User: The target is a bacterial SCP2 domain-containing protein.

Target sequence: MTAQQIFQEKITERLKERADKILAINSIYEFKVTGEASGDSIWTLDLTQPGGKISQGSGGQAKCTVTISVNDLSDIVEKKLNPQMAFMSGKLKVVGDMGLALKLGNIL

Starting minibinder: DEEKKMLLENIEELKNDEEAIENSLKNYKIFKKFYYEEQKKAEEAKKKGDEEKIEEIEELIELFAELLDNFDIVYELILEERKKQ

Backbone model:
């Protein structure tokens, strides 16, 4: 899957399914997705707004920044890679609030 | 169950990747430190009687505890595998 497909299709669907859990998070994530031939992309997941908001690019407001390859992120949303194993092995790298990083499992 | 099957498959892949094992051991120490720090924050919140903060911190403590339990399982399996060699 491409980064755009992952965010616009898979993660968007998860935000709709998990609306009660995203209200509890009430924070902003930034994803740096690597490994695509078109180059790295940055995505903002804003869970401070009703229903959550996905946008491309950095707003500079994220409390948790996640770096992950497009293949690893695809494996997570396709239920092939456990998000906790990705944290453990270093496939999912976190800068910022580690607690918010762990709460990502509730979204993904 | 499907979540357990996925975890076991991911653990098997980890056993064959020395760099991933090394990263996991480093991350284990880091996450263990965060776990204890959150426990201290929960104690402070209890002293202040801040019920909402207590609930928030304890939810996070549970997530860290689950992660650390998975690290323990992976670590034990890796040690057992190496003893056979």
């Amino acid at each position: 899957m491409t980064a755009q497909q992952i965010f616009q299709e898979k993660i968007t669907e998860r935000l709709k399914e998990r609306a009660d859990k995203i209200l509890a998070i009430n924070s902003i994530y930034e994803f740096k997705v690597t490994g695509e031939a078109s180059g790295d992309s940055i995505w903002t997941l804003d869970l401070t707004q009703p229903g959550g908001k996905i946008s491309q690019g950095s707003g500079g407001q994220a409390k948790c920044t996640v770096t992950i390859s497009v293949n690893d992120l695809s494996d997570i949303v396709e239920k092939k890679l456990n998000p906790q194993m990705a944290f453990m092995s270093g496939k999912l790298k976190v800068v910022g609030d580690m607690g918010l990083a762990l709460k990502l499992g509730n979204i993904l | 169950d499907e979540e357990k099957k996925m975890l076991l498959e991911n653990i098997e892949e980890l056993k064959n990747d020395e760099e991933a094992i090394e990263n996991s051991l480093k991350n284990y120490k880091i996450f263990k430190k965060f776990y204890y720090e959150e426990q201290k924050k929960a104690e402070e919140a209890k002293k202040k009687g801040d019920e909402e903060k207590i609930e928030e911190i304890e939810e996070l403590i549970e997530l860290f505890a689950e992660l650390l339990d998975n690290f323990d399982i992976v670590y034990e399996l890796i040690l057992e595998e190496r003893k056979k060699q």

Expert: All structures and binding outcomes here come from computational prediction, and none is measured in an experiment.

User: What does L63M/F71Y do to the binder?

Expert: Predicted binding is about unchanged. On the binder's third helix, M63 lies against target L102 and K103, as leucine does. Y71 keeps the ring contact with target M88 and adds a hydrogen bond to its backbone, while binder S24 loses its backbone-to-backbone bond there. These conservative substitutions are not carried forward.

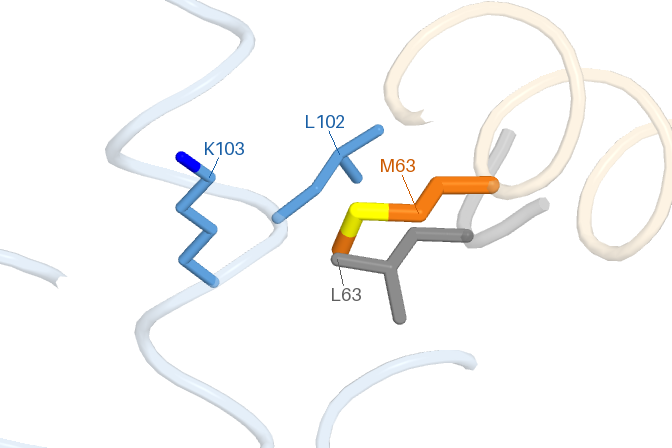
L63M beside target L102 and K103, with the old side chain gray, the new one orange and target residues blue. Throughout, dashed lines are the polar contacts of just the one model drawn; the text goes by what most predictions agree on, which may be fewer bonds.

User: And S24R/F71E?

Expert: This is expected to be a weaker binder, and its placement on the target is too uncertain to read contacts from. In the baseline, S24 on the second helix bonds to the backbone of target M88, and F71 touches the same residue. Larger or charged replacements may suit that greasy patch poorly, though either substitution could be responsible.

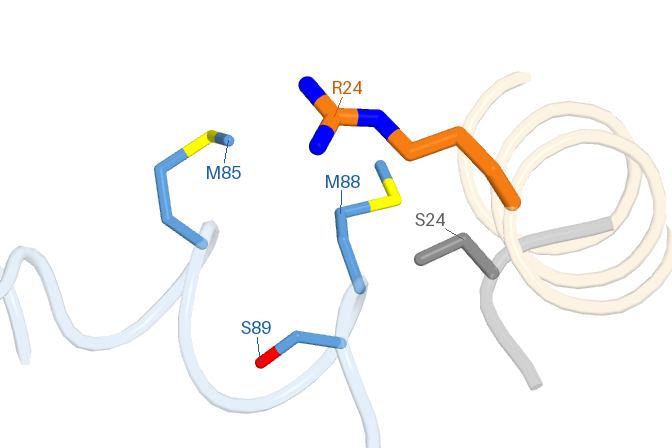
S24R with target M85, M88 and S89.

User: What about V74I?

Expert: No real change in binding is expected. Either side chain at this third-helix position meets target M85 and M88. Binder N23 gains contact with target S89 and G90, but binder F31 leaves target F87 and M98, so the extra carbon seems only to redistribute contacts.

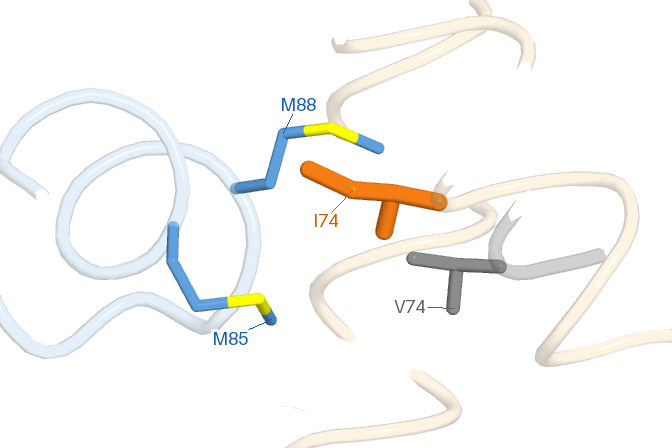
V74I with target M85 and M88.

User: How does I11V/F34Y fare?

Expert: It is predicted to bind much like the baseline. On the first helix, I11 rests on target M85, which the shorter valine only grazes. On the second, Y34 preserves phenylalanine's contact with target M98. The pair is tolerated but not kept.

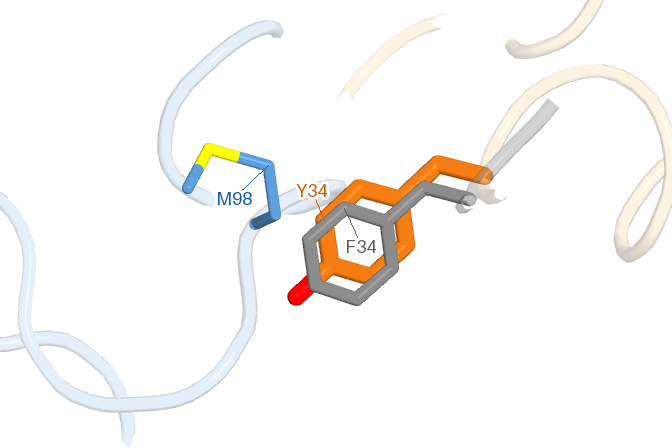
F34Y with target M98.

User: What happens with I11N/L14A?

Expert: A weaker binder is expected, with no reliable bound arrangement. Both original side chains cover target M85. Making one polar and shortening the other plausibly strips hydrophobic cover from that methionine, but their effects cannot be separated.

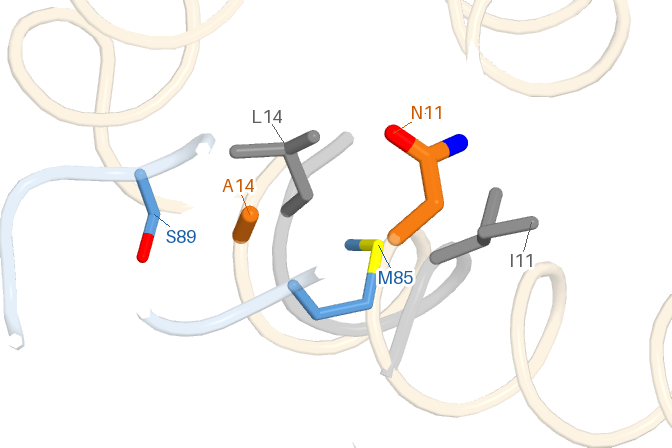
L14A and I11N near target M85 and S89, with the variant laid onto the earlier design's pose.

User: Does L63E make a difference?

Expert: Hardly any, in predicted binding. Leucine lies against target L102 and K103, whereas glutamate only brushes them and forms no salt bridge with the lysine. Position 63 appears to contribute little through those contacts. The starting design remains the baseline.

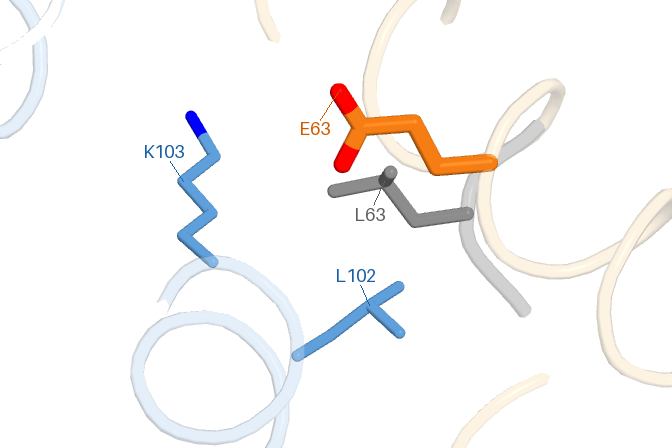
L63E with target L102 and K103.

User: What about N10Q?

Expert: This one is expected to be a stronger binder and becomes the baseline. Like asparagine, Q10 on the first helix hydrogen-bonds to the backbone of target K80 and N82 and touches L81 and M85. Binder I11 shifts from target M85 to M88, and binder N23 reaches target S89. Since position 10 keeps the same partners, the contacts give no clear cause, but a longer amide may meet the target loop with less strain.

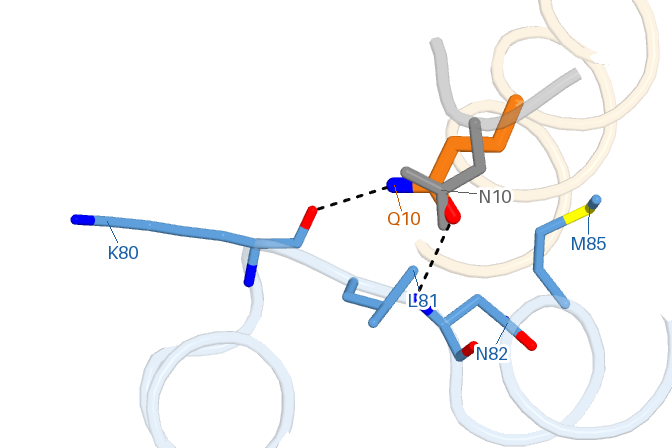
N10Q with target K80, L81, N82 and M85.

User: How does L14W/F64L compare with that?

Expert: It is expected to bind more weakly. W14 spreads beyond target M85 to M88 and S89, but binder Q10 loses its bond to target N82, and binder L7 also leaves that residue. On the third helix, L64 keeps target L102 but gives up phenylalanine's contact with M98. Tryptophan may displace the first helix, or leucine may underfill its site.

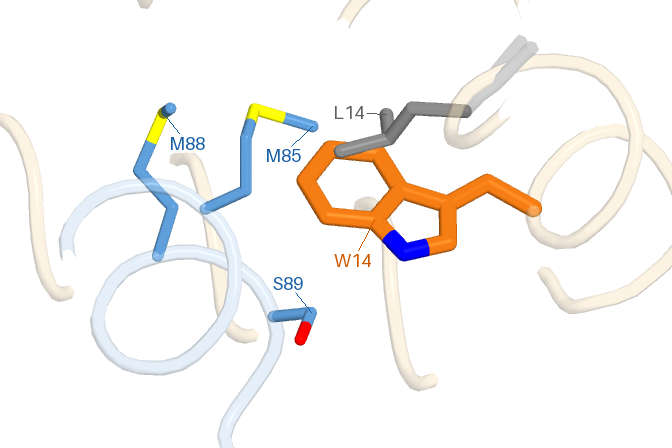
L14W with target M85, M88 and S89.

User: And E3S?

Expert: Predicted binding holds level. Near the start of the first helix, E3 forms a salt bridge with target K79. Serine trades this for hydrogen bonds to target N82, so one polar interaction seems able to stand in for another. The baseline keeps E3.

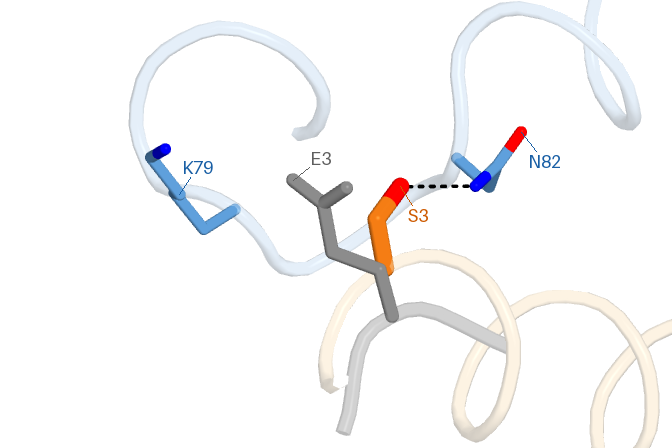
E3S with target K79 and N82.

User: What does N16K/N23T do?

Expert: The result is expected to be a much weaker binder. Position 16, on the first helix, has no consistent target contact before or after. N23, on the second, bonds to the backbone of target S89 and lies against S89 and G90, while the shorter, branched threonine only skims this area. Binder I11 and L67 also lose target M88. The missing amide is the likelier cause, though an indirect effect of K16 remains possible.

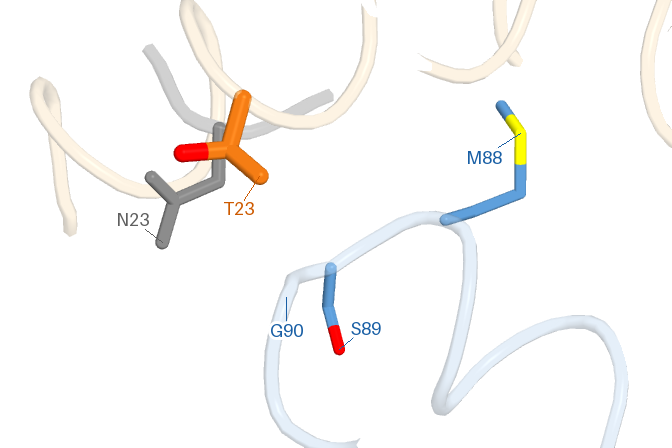
N23T with target M88, S89 and G90.

User: What about M6L/F31I?

Expert: A stronger binder is expected, and both substitutions enter the baseline. On the first helix, M6 touches target N82, whereas L6 sits lightly along K79 to N82. On the second, I31 retains phenylalanine's contacts with target F87 and M98 but not L102. Binder N27 settles against target F87 while losing its bond to M88, and binder V74 gains contact with M88. Compact hydrophobic side chains may let the helices seat better, but neither substitution can be credited alone.

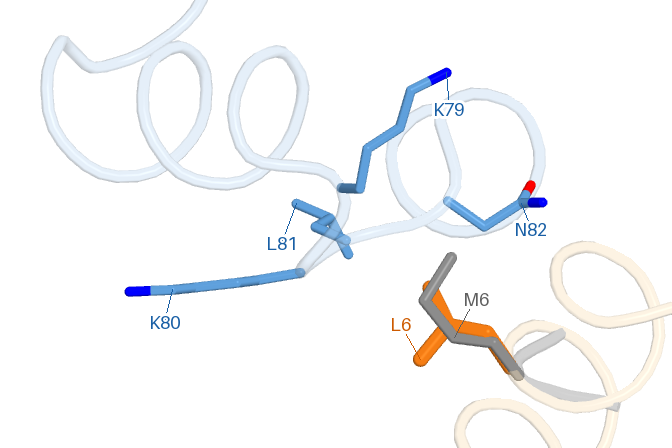
M6L with target K79, K80, L81 and N82.

User: How does F34W/N70A fare?

Expert: It is expected to bind about as well as the baseline, and is set aside. W34 extends from target M98 to D97. On the third helix, A70 still touches target M88 but cannot make asparagine's hydrogen bond to Q84. Binder E56 also gains a salt bridge with target K103. Gains and losses may cancel, or each may matter little.

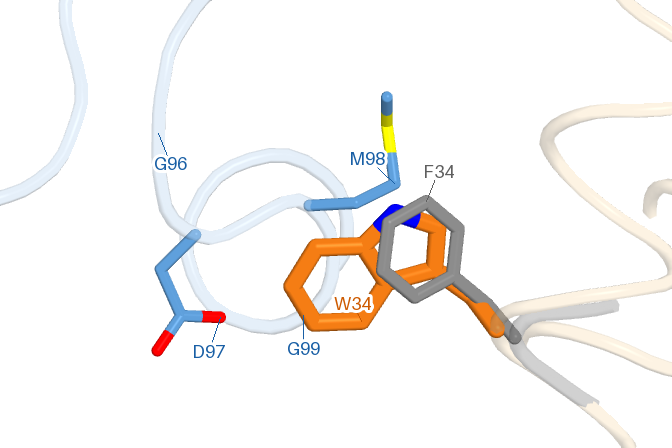
F34W with target G96, D97, M98 and G99.

User: And E52K?

Expert: The prediction is essentially unchanged. Neither side chain at this third-helix position stays in contact with the target, which probably explains why reversing the charge does so little.

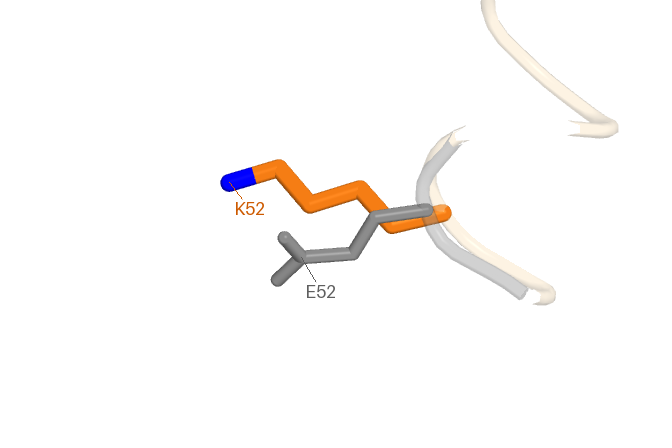
E52K, with no target residue close enough to be drawn.

User: What happens with Q10N?

Expert: This reversal is expected to make a weaker binder. N10 still touches target L81 and M85 and bonds to the backbone of N82, but the bond to K80 disappears, as does binder E3's salt bridge with target K79. Asparagine does reach K80 in the starting design, so glutamine's advantage may lie in holding the loop more readily. Predictions now favor Q10 in two sequence backgrounds.

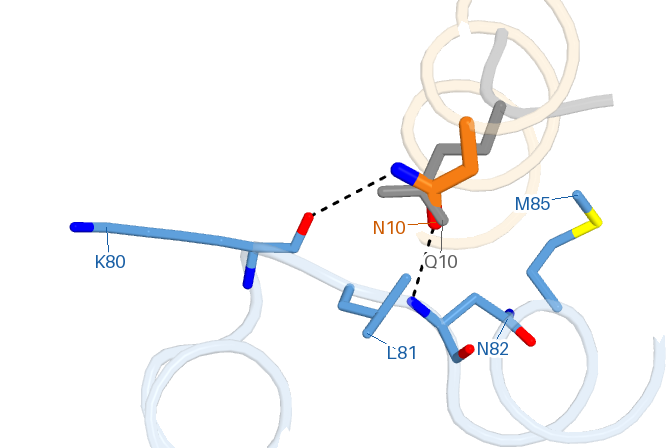
Q10N with target K80, L81, N82 and M85.

User: What about L60H/E66Y?

Expert: A far weaker binder is expected from these third-helix substitutions. H60 meets target G99 as leucine does, and Y66 presses against target Q84, which glutamate hardly reaches. Binder N70 loses its bond to Q84, binder L67 leaves target F87, and binder A20 leaves target S89. A polar ring at 60 or added bulk at 66 may disturb the fit. The lost bond alone is a doubtful explanation, since F34W/N70A tolerates its removal.

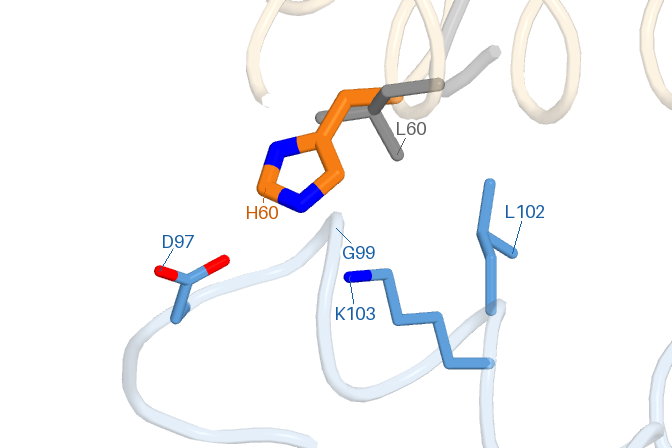
L60H with target D97, G99, L102 and K103.

User: And N27A/L63V?

Expert: This is expected to be a much weaker binder, and the prediction settles on no dependable arrangement. In the baseline, N27 on the second helix touches target F87 and bonds to its backbone, a bond alanine's side chain cannot make. L63 meets target L102. Because position 63 tolerates methionine and glutamate, suspicion falls on N27A, although valine's poorer fit to helices could contribute.

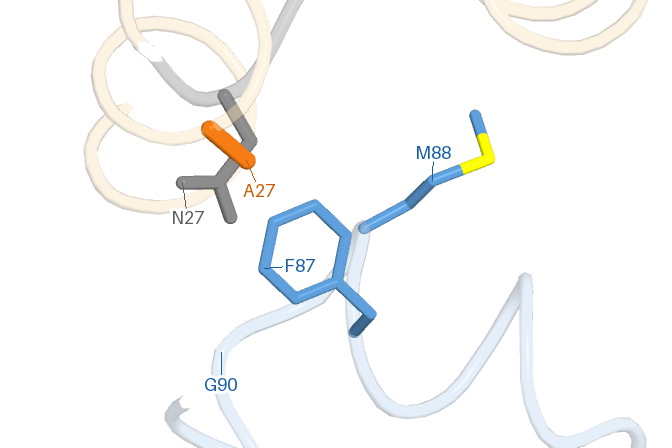
N27A with target F87, M88 and G90.

User: What does L7F/I11A do?

Expert: It is expected to give a stronger binder, and this becomes the baseline. On the first helix, F7 keeps leucine's contacts with target N82 and M85 and also reaches M88, which binder L67 and N70 no longer touch. Position 11 only grazes target M85 before and after. The aromatic ring may cover the methionines better, with alanine one turn away making room, though the two are not tested separately.

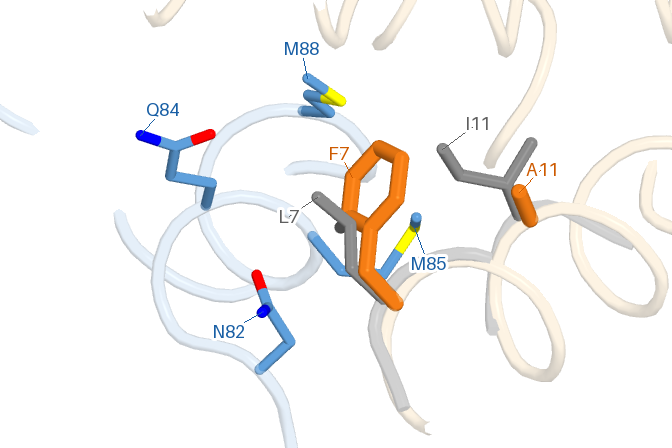
L7F and I11A with target N82, Q84, M85 and M88.

User: How about E3A/A11L?

Expert: Expect a weaker binder. A3 loses the salt bridge with target K79 and bonds to target N82 through its backbone only. L11 makes no more than alanine's glancing contact with target M85, and binder L14 loses target S89. Leucine may crowd F7, or position 3 may need a polar side chain, which would fit the neutral outcome of E3S.

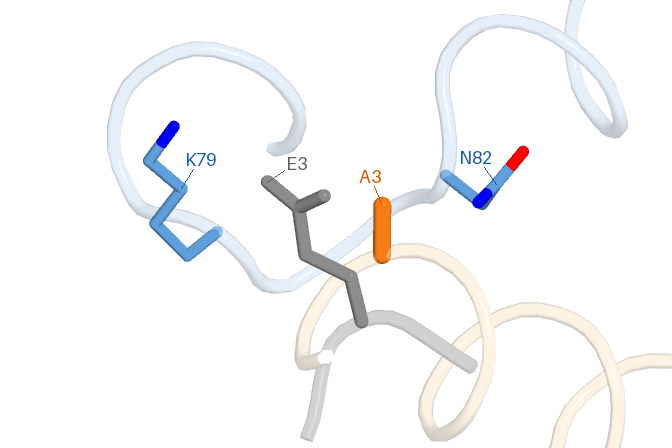
E3A with target K79 and N82.

User: Which design is best overall, and what does this target want?

Expert: The best carries M6L/L7F/N10Q/I11A/F31I. It is expected to be a far stronger binder than the starting design, and its interface is predicted with confidence.

Final sequence: DEEKKLFLEQAEELKNDEEAIENSLKNYKIIKKFYYEEQKKAEEAKKKGDEEKIEEIEELIELFAELLDNFDIVYELILEERKKQ

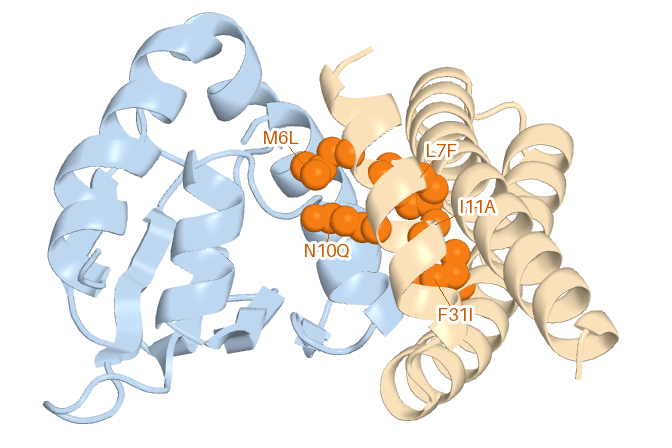
The whole final complex, with the target pale blue, the binder pale orange and side chains that differ from the start as orange spheres.

The predictions favor hydrophobic cover for the target's methionines and their neighbors. Binder F7, L14 and F71 surround target M85, F87 and M88, while binder I31, F34, L60 and F64 cover the patch formed by target M98, G99 and L102. A ring at 7 paired with a small residue at 11 is favored, as are leucine at 6 and isoleucine at 31 together.

Around this core, they favor side chains that bond to the target's backbone. Binder Q10 holds target K80 and N82, and glutamine here is the best-supported single choice. Binder N23 bonds to target S89 and binder N27 to target F87 and M88, with the small S24 fitting against M88, though their importance is inferred from paired substitutions. Binder position 3 seems to suit a polar side chain, while 34, 52, 63 and 74 allow some variation.

The predictions argue against replacing the amides at binder positions 23 and 27, introducing charges at 24 and 71 together, or stripping hydrophobic cover from 11 and 14 at once. Added bulk is no guarantee either: the variants with W14 or with H60 and Y66 gain contacts yet are predicted to bind more weakly.